# Mutational analysis of a nanobody designed against an ArsR/SmtB family transcription factor

Target, an ArsR/SmtB family transcription factor from Ezakiella (possibly a single domain): MEEKYIFNEDTVYDFVEMLKALADSSRLKIIHALMDGTLCVSDISEKTGLGQSLVSHHLSILRAVRAVKPRREGKNIFYTIDDDHVKDIFVKGMNHVSHK

Starting nanobody (VHH): QVQLQESGGGLVQAGGSLRLSCAASERLSDIYAMGWFRQAPGREREFLAQIPWDSGSTYYAESVKDRTTISRDNAKNTVYLEMNNLNADDTGIYFCAAQREPRGLSASSYKYWGQGTQVTVSS

Structure prediction before any mutation:
Amino acid sequence: MEEKYIFNEDTVYDFVEMLKALADSSRLKIIHALMDGTLCVSDISEKTGLGQSLVSHHLSILRAVRAVKPRREGKNIFYTIDDDHVKDIFVKGMNHVSHK
Amino acid sequence: QVQLQESGGGLVQAGGSLRLSCAASERLSDIYAMGWFRQAPGREREFLAQIPWDSGSTYYAESVKDRTTISRDNAKNTVYLEMNNLNADDTGIYFCAAQREPRGLSASSYKYWGQGTQVTVSS
């Protein structure tokens, strides 16, 4: 079953920028850490082994392209994968390259 | 309703620099992200840079990132664009834009636009 999509200059530009943001091993580790739910920067840092400032930097890139979204809870900011489409891209991509 | 006003355009020599300002009618912390675009004659609006509300986590178009800086001054409710090493291809109308919620980087992702300021690069 094929899904419908919009193809124009803006959607192409936005999709290219999203793919560029995903083309980084540290950012893929952050996506992987978020596959199971919502995490703050310190939790992501612990799960990935990346420093907190680097995690925060990568999250800003991922957020700009709508790969992740922030949610404020009190004083803390938590992150999730933006939606199921982003999860599907990650899962299908990883499964594609891992099947030999 | 976010109102935006660009300033700082004009004639610039090739190899020179520009510094544009964009004054916003609301606090910058109340706007999700501010962006800069430009439009060359006969072309579509081109994304240059974005700066989100939560600080200096900036995002740049690949074509200009090595010579461009977006910044902000919350006290003045103003966002700036600096671009160095200008050439004739940088001639165009430069626009400041704002989005209240995350929508992406392209021009259709921004709801609020300034009037634009002309930048002309001469040799």
């Amino acid at each position: 079953m094929e899904e419908k999509y919009i193809f124009n200059e803006d959607t192409v530009y936005d999709f290219v920028e999203m793919l560029k943001a995903l083309a980084d091993s540290s950012r893929l580790k952050i996506i992987h850490a978020l596959m199971d739910g919502t995490l703050c920067v310190s939790d992501i840092s612990e799960k990935t082994g990346l420093g907190q400032s680097l995690v925060s930097h990568h999250l800003s890139i991922l957020r700009a392209v709508r790969a992740v979204k922030p949610r404020r809870e009190g004083k803390n900011i938590f992150y999730t994968i933006d939606d199921d489409h982003v999860k599907d891209i990650f899962v299908k991509g990883m499964n594609h390259v891992s099947h030999k | 309703q976010v109102q935006l006003q660009e300033s700082g355009g004009g004639l610039v020599q090739a190899g020179g620099s520009l510094r544009l300002s964009c004054a916003a009618s609301e606090r910058l912390s109340d706007i999700y992200a501010m962006g800069w675009f430009r439009q060359a004659p006969g072309r579509e609006r081109e994304f240059l840079a974005q700066i989100p509300w939560d600080s200096g986590s900036t995002y740049y178009a690949e074509s200009v990132k090595d010579r461009t800086t977006i910044s902000r001054d919350n006290a003045k409710n103003t966002v700036y664009l600096e671009m160095n090493n200008l050439n004739a291809d940088d001639t165009g109308i430069y626009f400041c834009a704002a989005q209240r919620e995350p929508r992406g980087l392209s021009a259709s992702s921004y709801k609020y636009w300034g009037q634009g300021t002309q930048v002309t690069v001469s040799s």

The site was largely helical. One stretch of the target presented the acidic Glu9, Asp10, Asp14 and Glu17 around Tyr13. Another supplied Ser60, Ile61, Arg63, Ala64 and Val65, with Arg66 in an adjoining loop. The nanobody approached through all three complementarity-determining regions (CDRs) and part of its framework. Residues are numbered sequentially along each chain, without an antibody numbering scheme.

No experiments were performed, and all structures and binding effects are computational predictions. Each trial mutated the best nanobody so far, termed the reference, and was compared with it.

## 1. Ser106Asp/Ser108Ala

Ser106Asp/Ser108Ala, in CDR3, was predicted to impair binding severely. In the reference, Ser106 lay against target Asp10 and hydrogen-bonded to target Asp14 through both backbone and side chain, while Ser108 bonded similarly to Asp10. The variant could not be placed reliably on the target. Aspartate would bring negative charge to an acidic patch and alanine lacks a hydroxyl, so either could have been responsible.

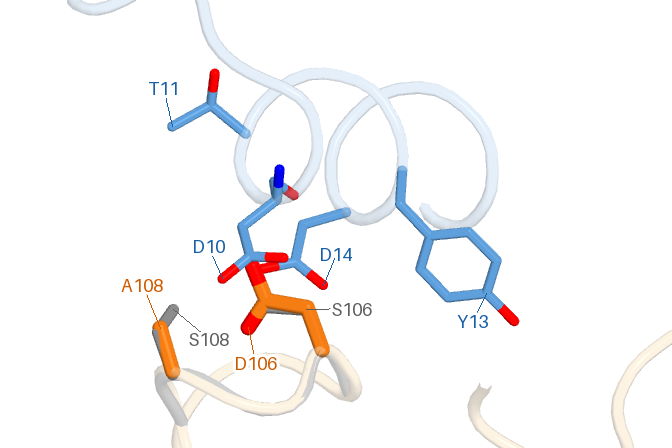
Ser106Asp/Ser108Ala laid onto the reference pose near target Asp10, Thr11, Tyr13 and Asp14, with old side chains gray, new ones orange and target residues blue. The close-ups each come from a single predicted structure, whose polar contacts are dashed; some don't hold up in repeat predictions, and the text doesn't count them.

## 2. Tyr32His/Ser106Gly

The Tyr32His/Ser106Gly variant was expected to be a much weaker binder. Tyr32, in CDR1, had formed a hydrogen bond with target Arg63, which the shorter histidine might not reach. Glycine would remove the hydroxyl facing target Asp14 and make CDR3 more flexible. No dependable binding mode emerged, and the two effects could not be separated.

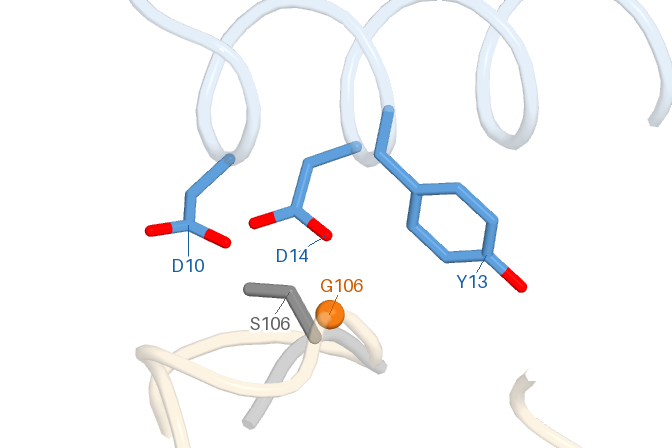
Ser106Gly with target Asp10, Tyr13 and Asp14.

## 3. Tyr59Arg

Tyr59Arg, in CDR2, was computed to be highly unfavorable. The tyrosine had hydrogen-bonded to target Glu17 while resting against target Ile61, Ala64 and Val65, and without it the orientation of the nanobody became uncertain. Although arginine could in principle pair with glutamate, it is flexible and charged. The position probably needed a rigid ring to cover the nonpolar patch and present a polar tip at its edge.

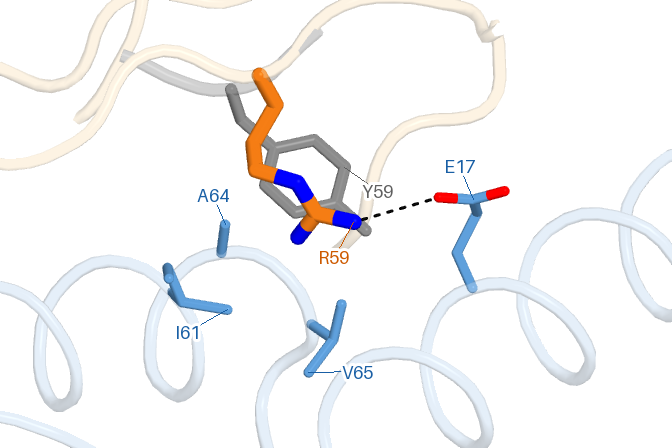
Tyr59Arg with target Glu17, Ile61, Ala64 and Val65.

## 4. Asp54Glu/Ser106Arg

Asp54Glu/Ser106Arg ranked far worse than the reference. Asp54, in CDR2, had formed a salt bridge with target Arg63, and glutamate would retain the charge but extend it by a methylene group. Arginine at 106 would complement the charge of target Asp10 and Asp14, but is much larger than serine. The complex was poorly defined, suggesting that suitable charge could not make up for altered geometry at one or both positions.

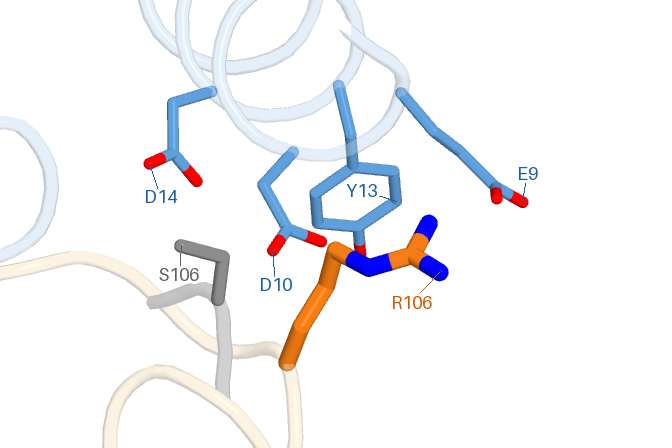
Ser106Arg with target Glu9, Asp10, Tyr13 and Asp14.

## 5. Tyr59Asn/Ser106Leu

Combining Tyr59Asn with Ser106Leu was predicted to diminish binding sharply. Asparagine can form hydrogen bonds, but has neither the reach of tyrosine toward target Glu17 nor a ring to cover target Ile61, Ala64 and Val65. Leucine could not reproduce the serine side-chain bond to target Asp14. No credible pose was obtained, and this pair alone did not apportion the loss.

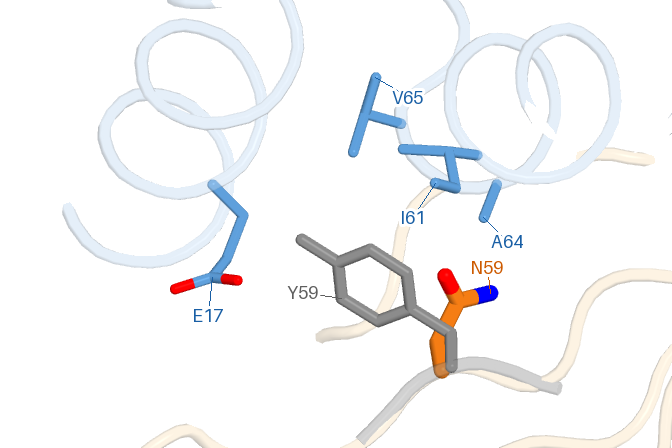
Tyr59Asn superimposed on the reference pose, with target Glu17, Ile61, Ala64 and Val65.

## 6. Ser108Asn

The single mutation Ser108Asn was computed to be strongly unfavorable. Ser108 had nestled against target Asp10, bonding to it through both its backbone and its hydroxyl, whereas the variant had no well-determined interface. Since asparagine is also a hydrogen-bond donor, polarity alone appeared insufficient. A small side chain may have been needed for backbone and side chain to engage the same carboxylate.

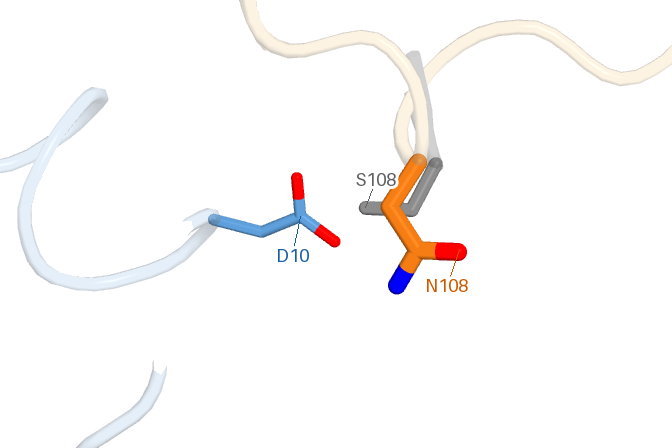
Ser108Asn beside target Asp10.

## 7. Asp54Asn/Leu105Ile

With Asp54Asn/Leu105Ile, the nanobody was expected to be a far weaker binder. Asparagine would neutralize the salt-bridge partner of target Arg63. Leu105, in CDR3, had contacted target Glu17 and Ala64 while its backbone bonded to target Asp14, and isoleucine, which branches closer to the backbone, might disturb that arrangement. Both changes were conservative, yet together they left the docking unresolved.

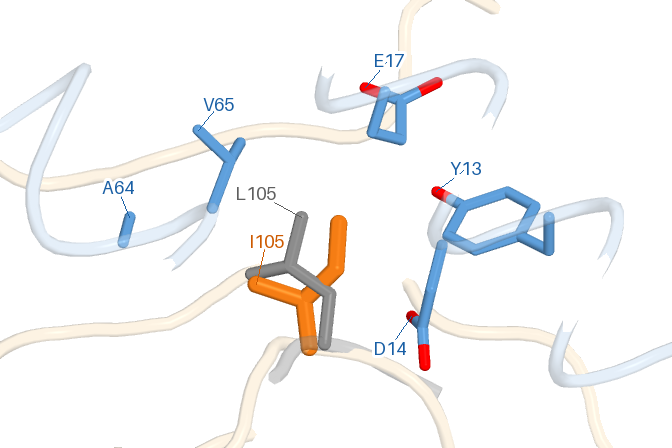
Leu105Ile placed on the reference pose among target Tyr13, Asp14, Glu17, Ala64 and Val65.

## 8. Ser106Phe/Ala107Ile

Ser106Phe/Ala107Ile ranked much worse. In the reference, Ser106 had bonded to target Asp14, and its CDR3 neighbor Ala107 had only grazed target Asp10. The variant yielded no trustworthy complex. Bulky hydrophobic groups here would plausibly crowd the target helix and shield its carboxylates from water without offering hydrogen bonds in return, although neither mutation was examined alone.

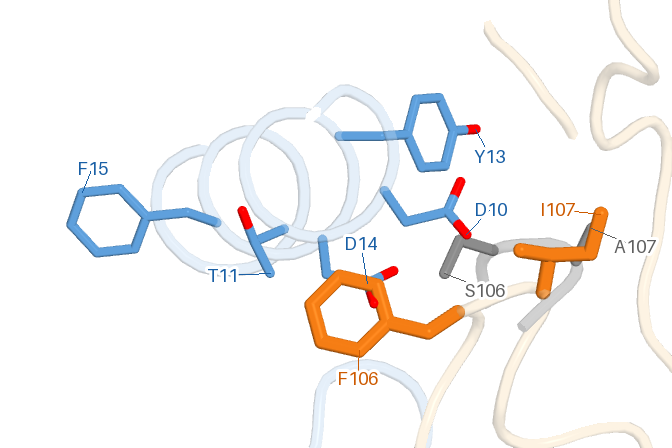
Ser106Phe/Ala107Ile overlaid on the reference pose, with target Asp10, Thr11, Tyr13, Asp14 and Phe15.

## 9. Ser106Leu

On its own, Ser106Leu was predicted to impair binding greatly. The serine contacts with target Asp10 and Asp14 gave way to an uncertain pose. This mutation was therefore sufficient for a loss like that in trial 5, without any change to Tyr59. A requirement for a small hydrogen-bond donor would fit this result and those of the paired mutations at position 106.

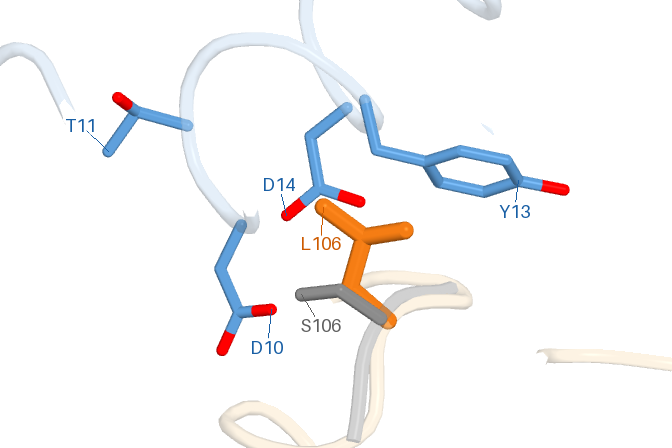
Ser106Leu laid onto the reference pose beside target Asp10, Thr11, Tyr13 and Asp14.

## 10. Trp53Phe/Ser106Ile

The pair Trp53Phe/Ser106Ile was computed to be very unfavorable. Trp53, in CDR2, had leaned on target Arg72, and phenylalanine would offer a smaller aromatic face. Isoleucine, like leucine, has no hydroxyl for target Asp14. The variant could not be positioned with any certainty. By analogy with trial 9, the change at 106 could have sufficed, so little was learned about position 53.

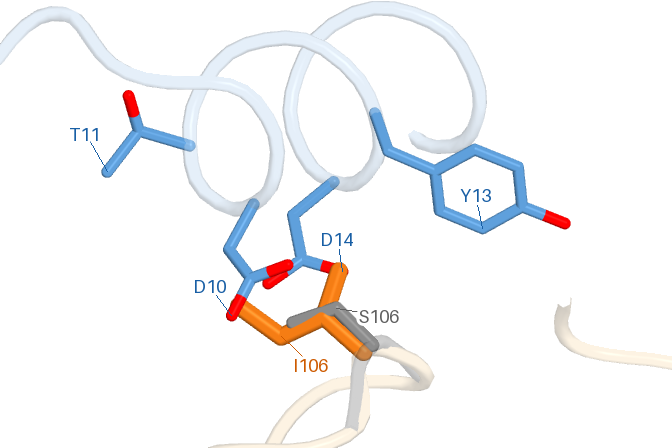
Ser106Ile superimposed on the reference pose, with target Asp10, Thr11, Tyr13 and Asp14.

## 11. Asp54Pro

Asp54Pro was predicted to diminish binding substantially. It removed the carboxylate that had paired with target Arg63, and no reliable interface took shape. Loss of the salt bridge was a likely cause, but proline also restricts the backbone and lacks an amide hydrogen, so distortion of CDR2 may have contributed.

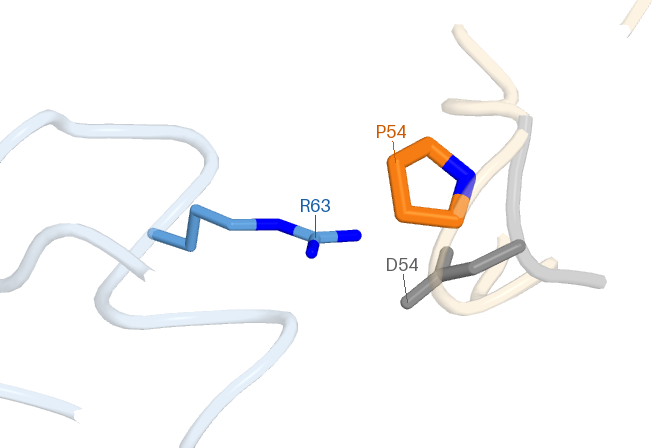
Asp54Pro placed on the reference pose beside target Arg63.

## 12. Gly104Ala/Leu105His

Gly104Ala/Leu105His ranked far below the reference. Gly104, in CDR3, had made only slight contact with target Asp14, Ala64 and Arg66, but glycine can adopt backbone angles that alanine disfavors. Histidine would put a polar ring where leucine had met target Glu17 and Ala64. The binding mode became indeterminate, possibly through a change in loop shape, poorer packing or both.

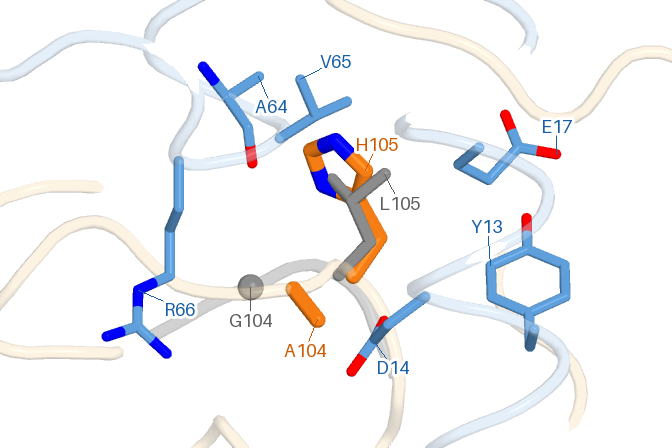
Gly104Ala/Leu105His overlaid on the reference pose, with target Tyr13, Asp14, Glu17, Ala64, Val65 and Arg66.

## 13. Tyr32Glu/Asp54Gln

The nanobody carrying Tyr32Glu/Asp54Gln was expected to be a markedly weaker binder. Both original residues had engaged target Arg63, tyrosine through a hydrogen bond and aspartate through a salt bridge. The mutations effectively moved the negative charge from CDR2 to CDR1 and removed an aromatic ring. No convincing pose resulted, suggesting that a nearby acid could not substitute for the original arrangement.

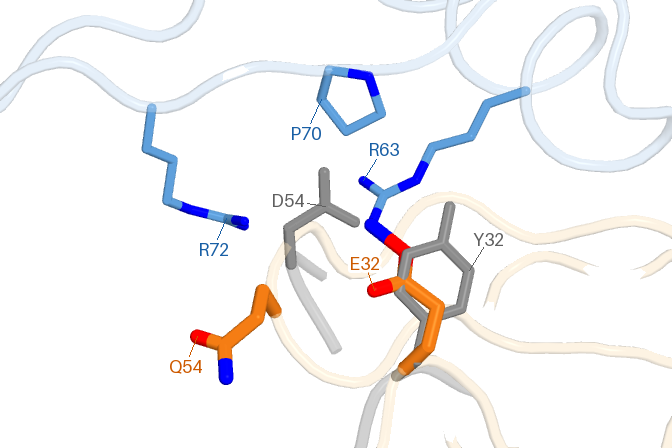
Tyr32Glu/Asp54Gln with target Arg63, Pro70 and Arg72.

## 14. Tyr59Asp/Gly104Tyr

A large impairment of binding was predicted for Tyr59Asp/Gly104Tyr. Aspartate would withdraw the ring from target Ile61, Ala64 and Val65 and place a like charge near target Glu17. Tyrosine at 104 would add bulk where glycine had just brushed the target. The interface could not be modelled reliably, consistent with the earlier replacements of Tyr59, although the change at 104 may have added to the loss.

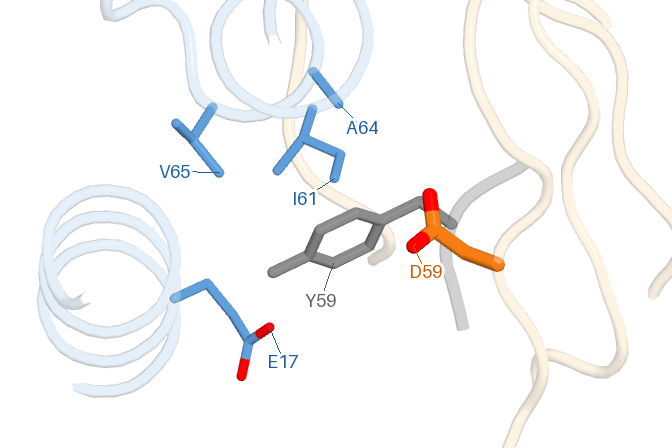
Tyr59Asp with target Glu17, Ile61, Ala64 and Val65.

## 15. Pro52Tyr/Leu105Trp

Pro52Tyr/Leu105Trp was computed to be highly unfavorable. Pro52, in CDR2, had made marginal contact with target Arg63, whereas Leu105 had fitted against target Glu17 and Ala64 and bonded to target Asp14 through its backbone. The variant had no well-supported pose. Tryptophan may have been too large for the leucine site, but the contribution of the new tyrosine was unknown.

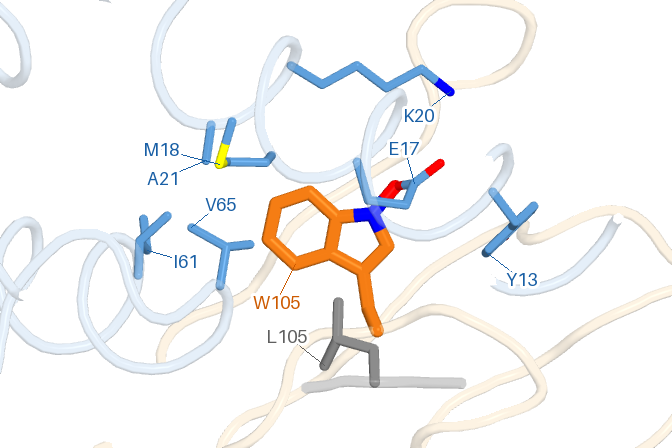
Leu105Trp with target Tyr13, Glu17, Met18, Lys20, Ala21, Ile61 and Val65.

## 16. Pro52Phe/Arg103Pro

Pro52Phe/Arg103Pro was predicted to boost binding greatly and became the reference. Where Pro52 had only skimmed target Arg63, Phe52 rested against both Arg63 and Ala64. In CDR3, Arg103 had lightly contacted target Arg66, and Pro103 remained peripheral, brushing Ala64 and Arg66. Elsewhere, Leu105 gained contact with target Tyr13, while Trp53 lost its contact with target Arg72 and Tyr59 its contact with target Val65.

The phenyl ring plausibly supplied nonpolar surface for the arginine side chain and the adjacent alanine. Proline may have stiffened CDR3 and relieved repulsion from target Arg66. Neither mutation was tested alone, so the gain was attributed to the pair. The result also suggested that an aromatic ring at 52 was not in itself the problem in trial 15.

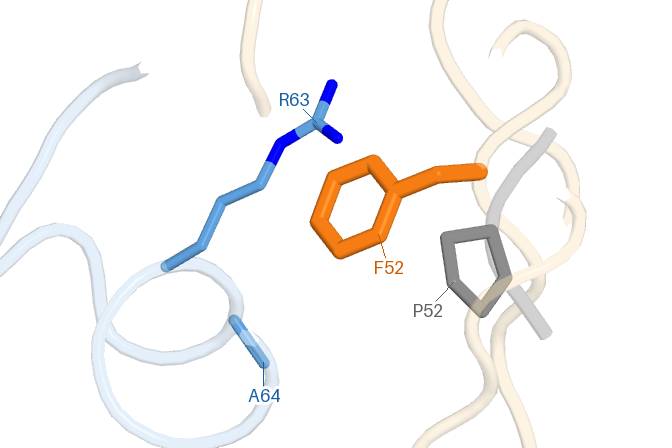
Pro52Phe with target Arg63 and Ala64.

## 17. Trp53Leu

Added to the new reference, Trp53Leu was predicted to improve binding and was carried forward. By this stage Trp53 made no persistent contact with the target, and neither did leucine, so the contacts did not explain the gain. An indirect effect on CDR2, next to Phe52 and Asp54, was possible.

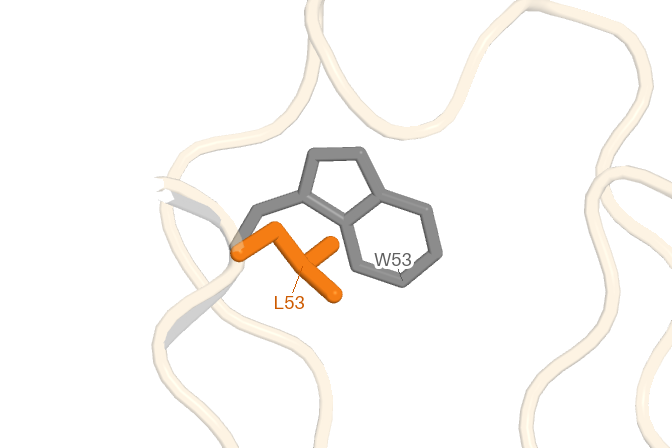
Trp53Leu, with no target residue close enough to be drawn.

## 18. Ser109Gly

Ser109Gly, in CDR3, was predicted to leave binding essentially unchanged and was not adopted. Serine had only just reached target Asp14, and glycine made no consistent contact. Unlike the serines at 106 and 108, Ser109 had no hydrogen bond to the target, which may explain this tolerance.

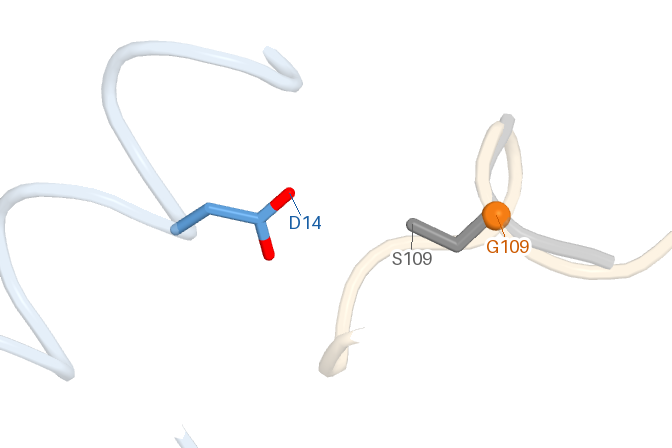
Ser109Gly beside target Asp14.

## Final design and requirements of the site

The best design came from trial 17 and carried Pro52Phe/Trp53Leu/Arg103Pro. It was expected to be a much stronger binder than the starting nanobody, and its interface was modelled with confidence.

Final nanobody: QVQLQESGGGLVQAGGSLRLSCAASERLSDIYAMGWFRQAPGREREFLAQIFLDSGSTYYAESVKDRTTISRDNAKNTVYLEMNNLNADDTGIYFCAAQREPPGLSASSYKYWGQGTQVTVSS

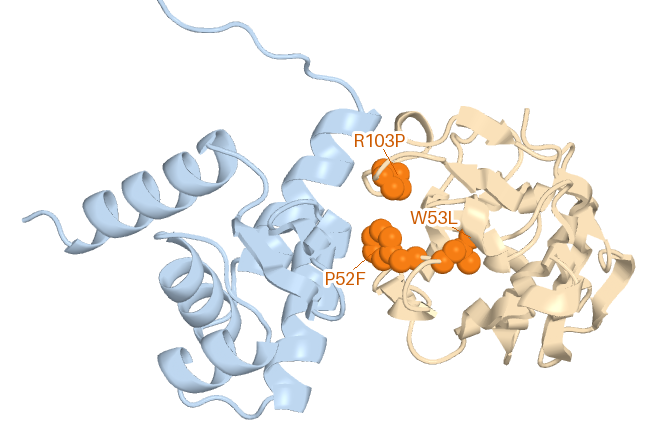
The final complex, with the target pale blue, the nanobody pale orange and side chains that differ from the start shown as orange spheres.

Along the acidic face of the target, the predictions favored small hydrogen-bond donors in CDR3, namely Ser106 for target Asp14 and Ser108 for target Asp10. Beside them, the medium-sized aliphatic Leu105 contacted target Tyr13, Glu17 and Ala64 and bonded to Asp14 through its backbone, although its replacements were tested only in pairs. Nanobody position 59 was best served by tyrosine, with its ring on target Ile61 and Ala64 and its hydroxyl toward Glu17.

Around target Arg63, the favored nanobody arrangement combined a short acid at 54, the hydrogen-bonding ring of Tyr32 and the nonpolar ring of Phe52, the last introduced together with Pro103. Leucine was preferred to tryptophan at 53, and position 109 tolerated glycine. In the framework, Phe47 lay on target Tyr13 and Glu44 sat against the like-charged target Glu9, but neither was varied.

The predictions argued against enlarging the serines at 106 and 108, giving up the ring at 59 or placing proline at 54. They also discouraged choosing side chains by charge alone, since size and reach appeared to matter even where the charges were complementary.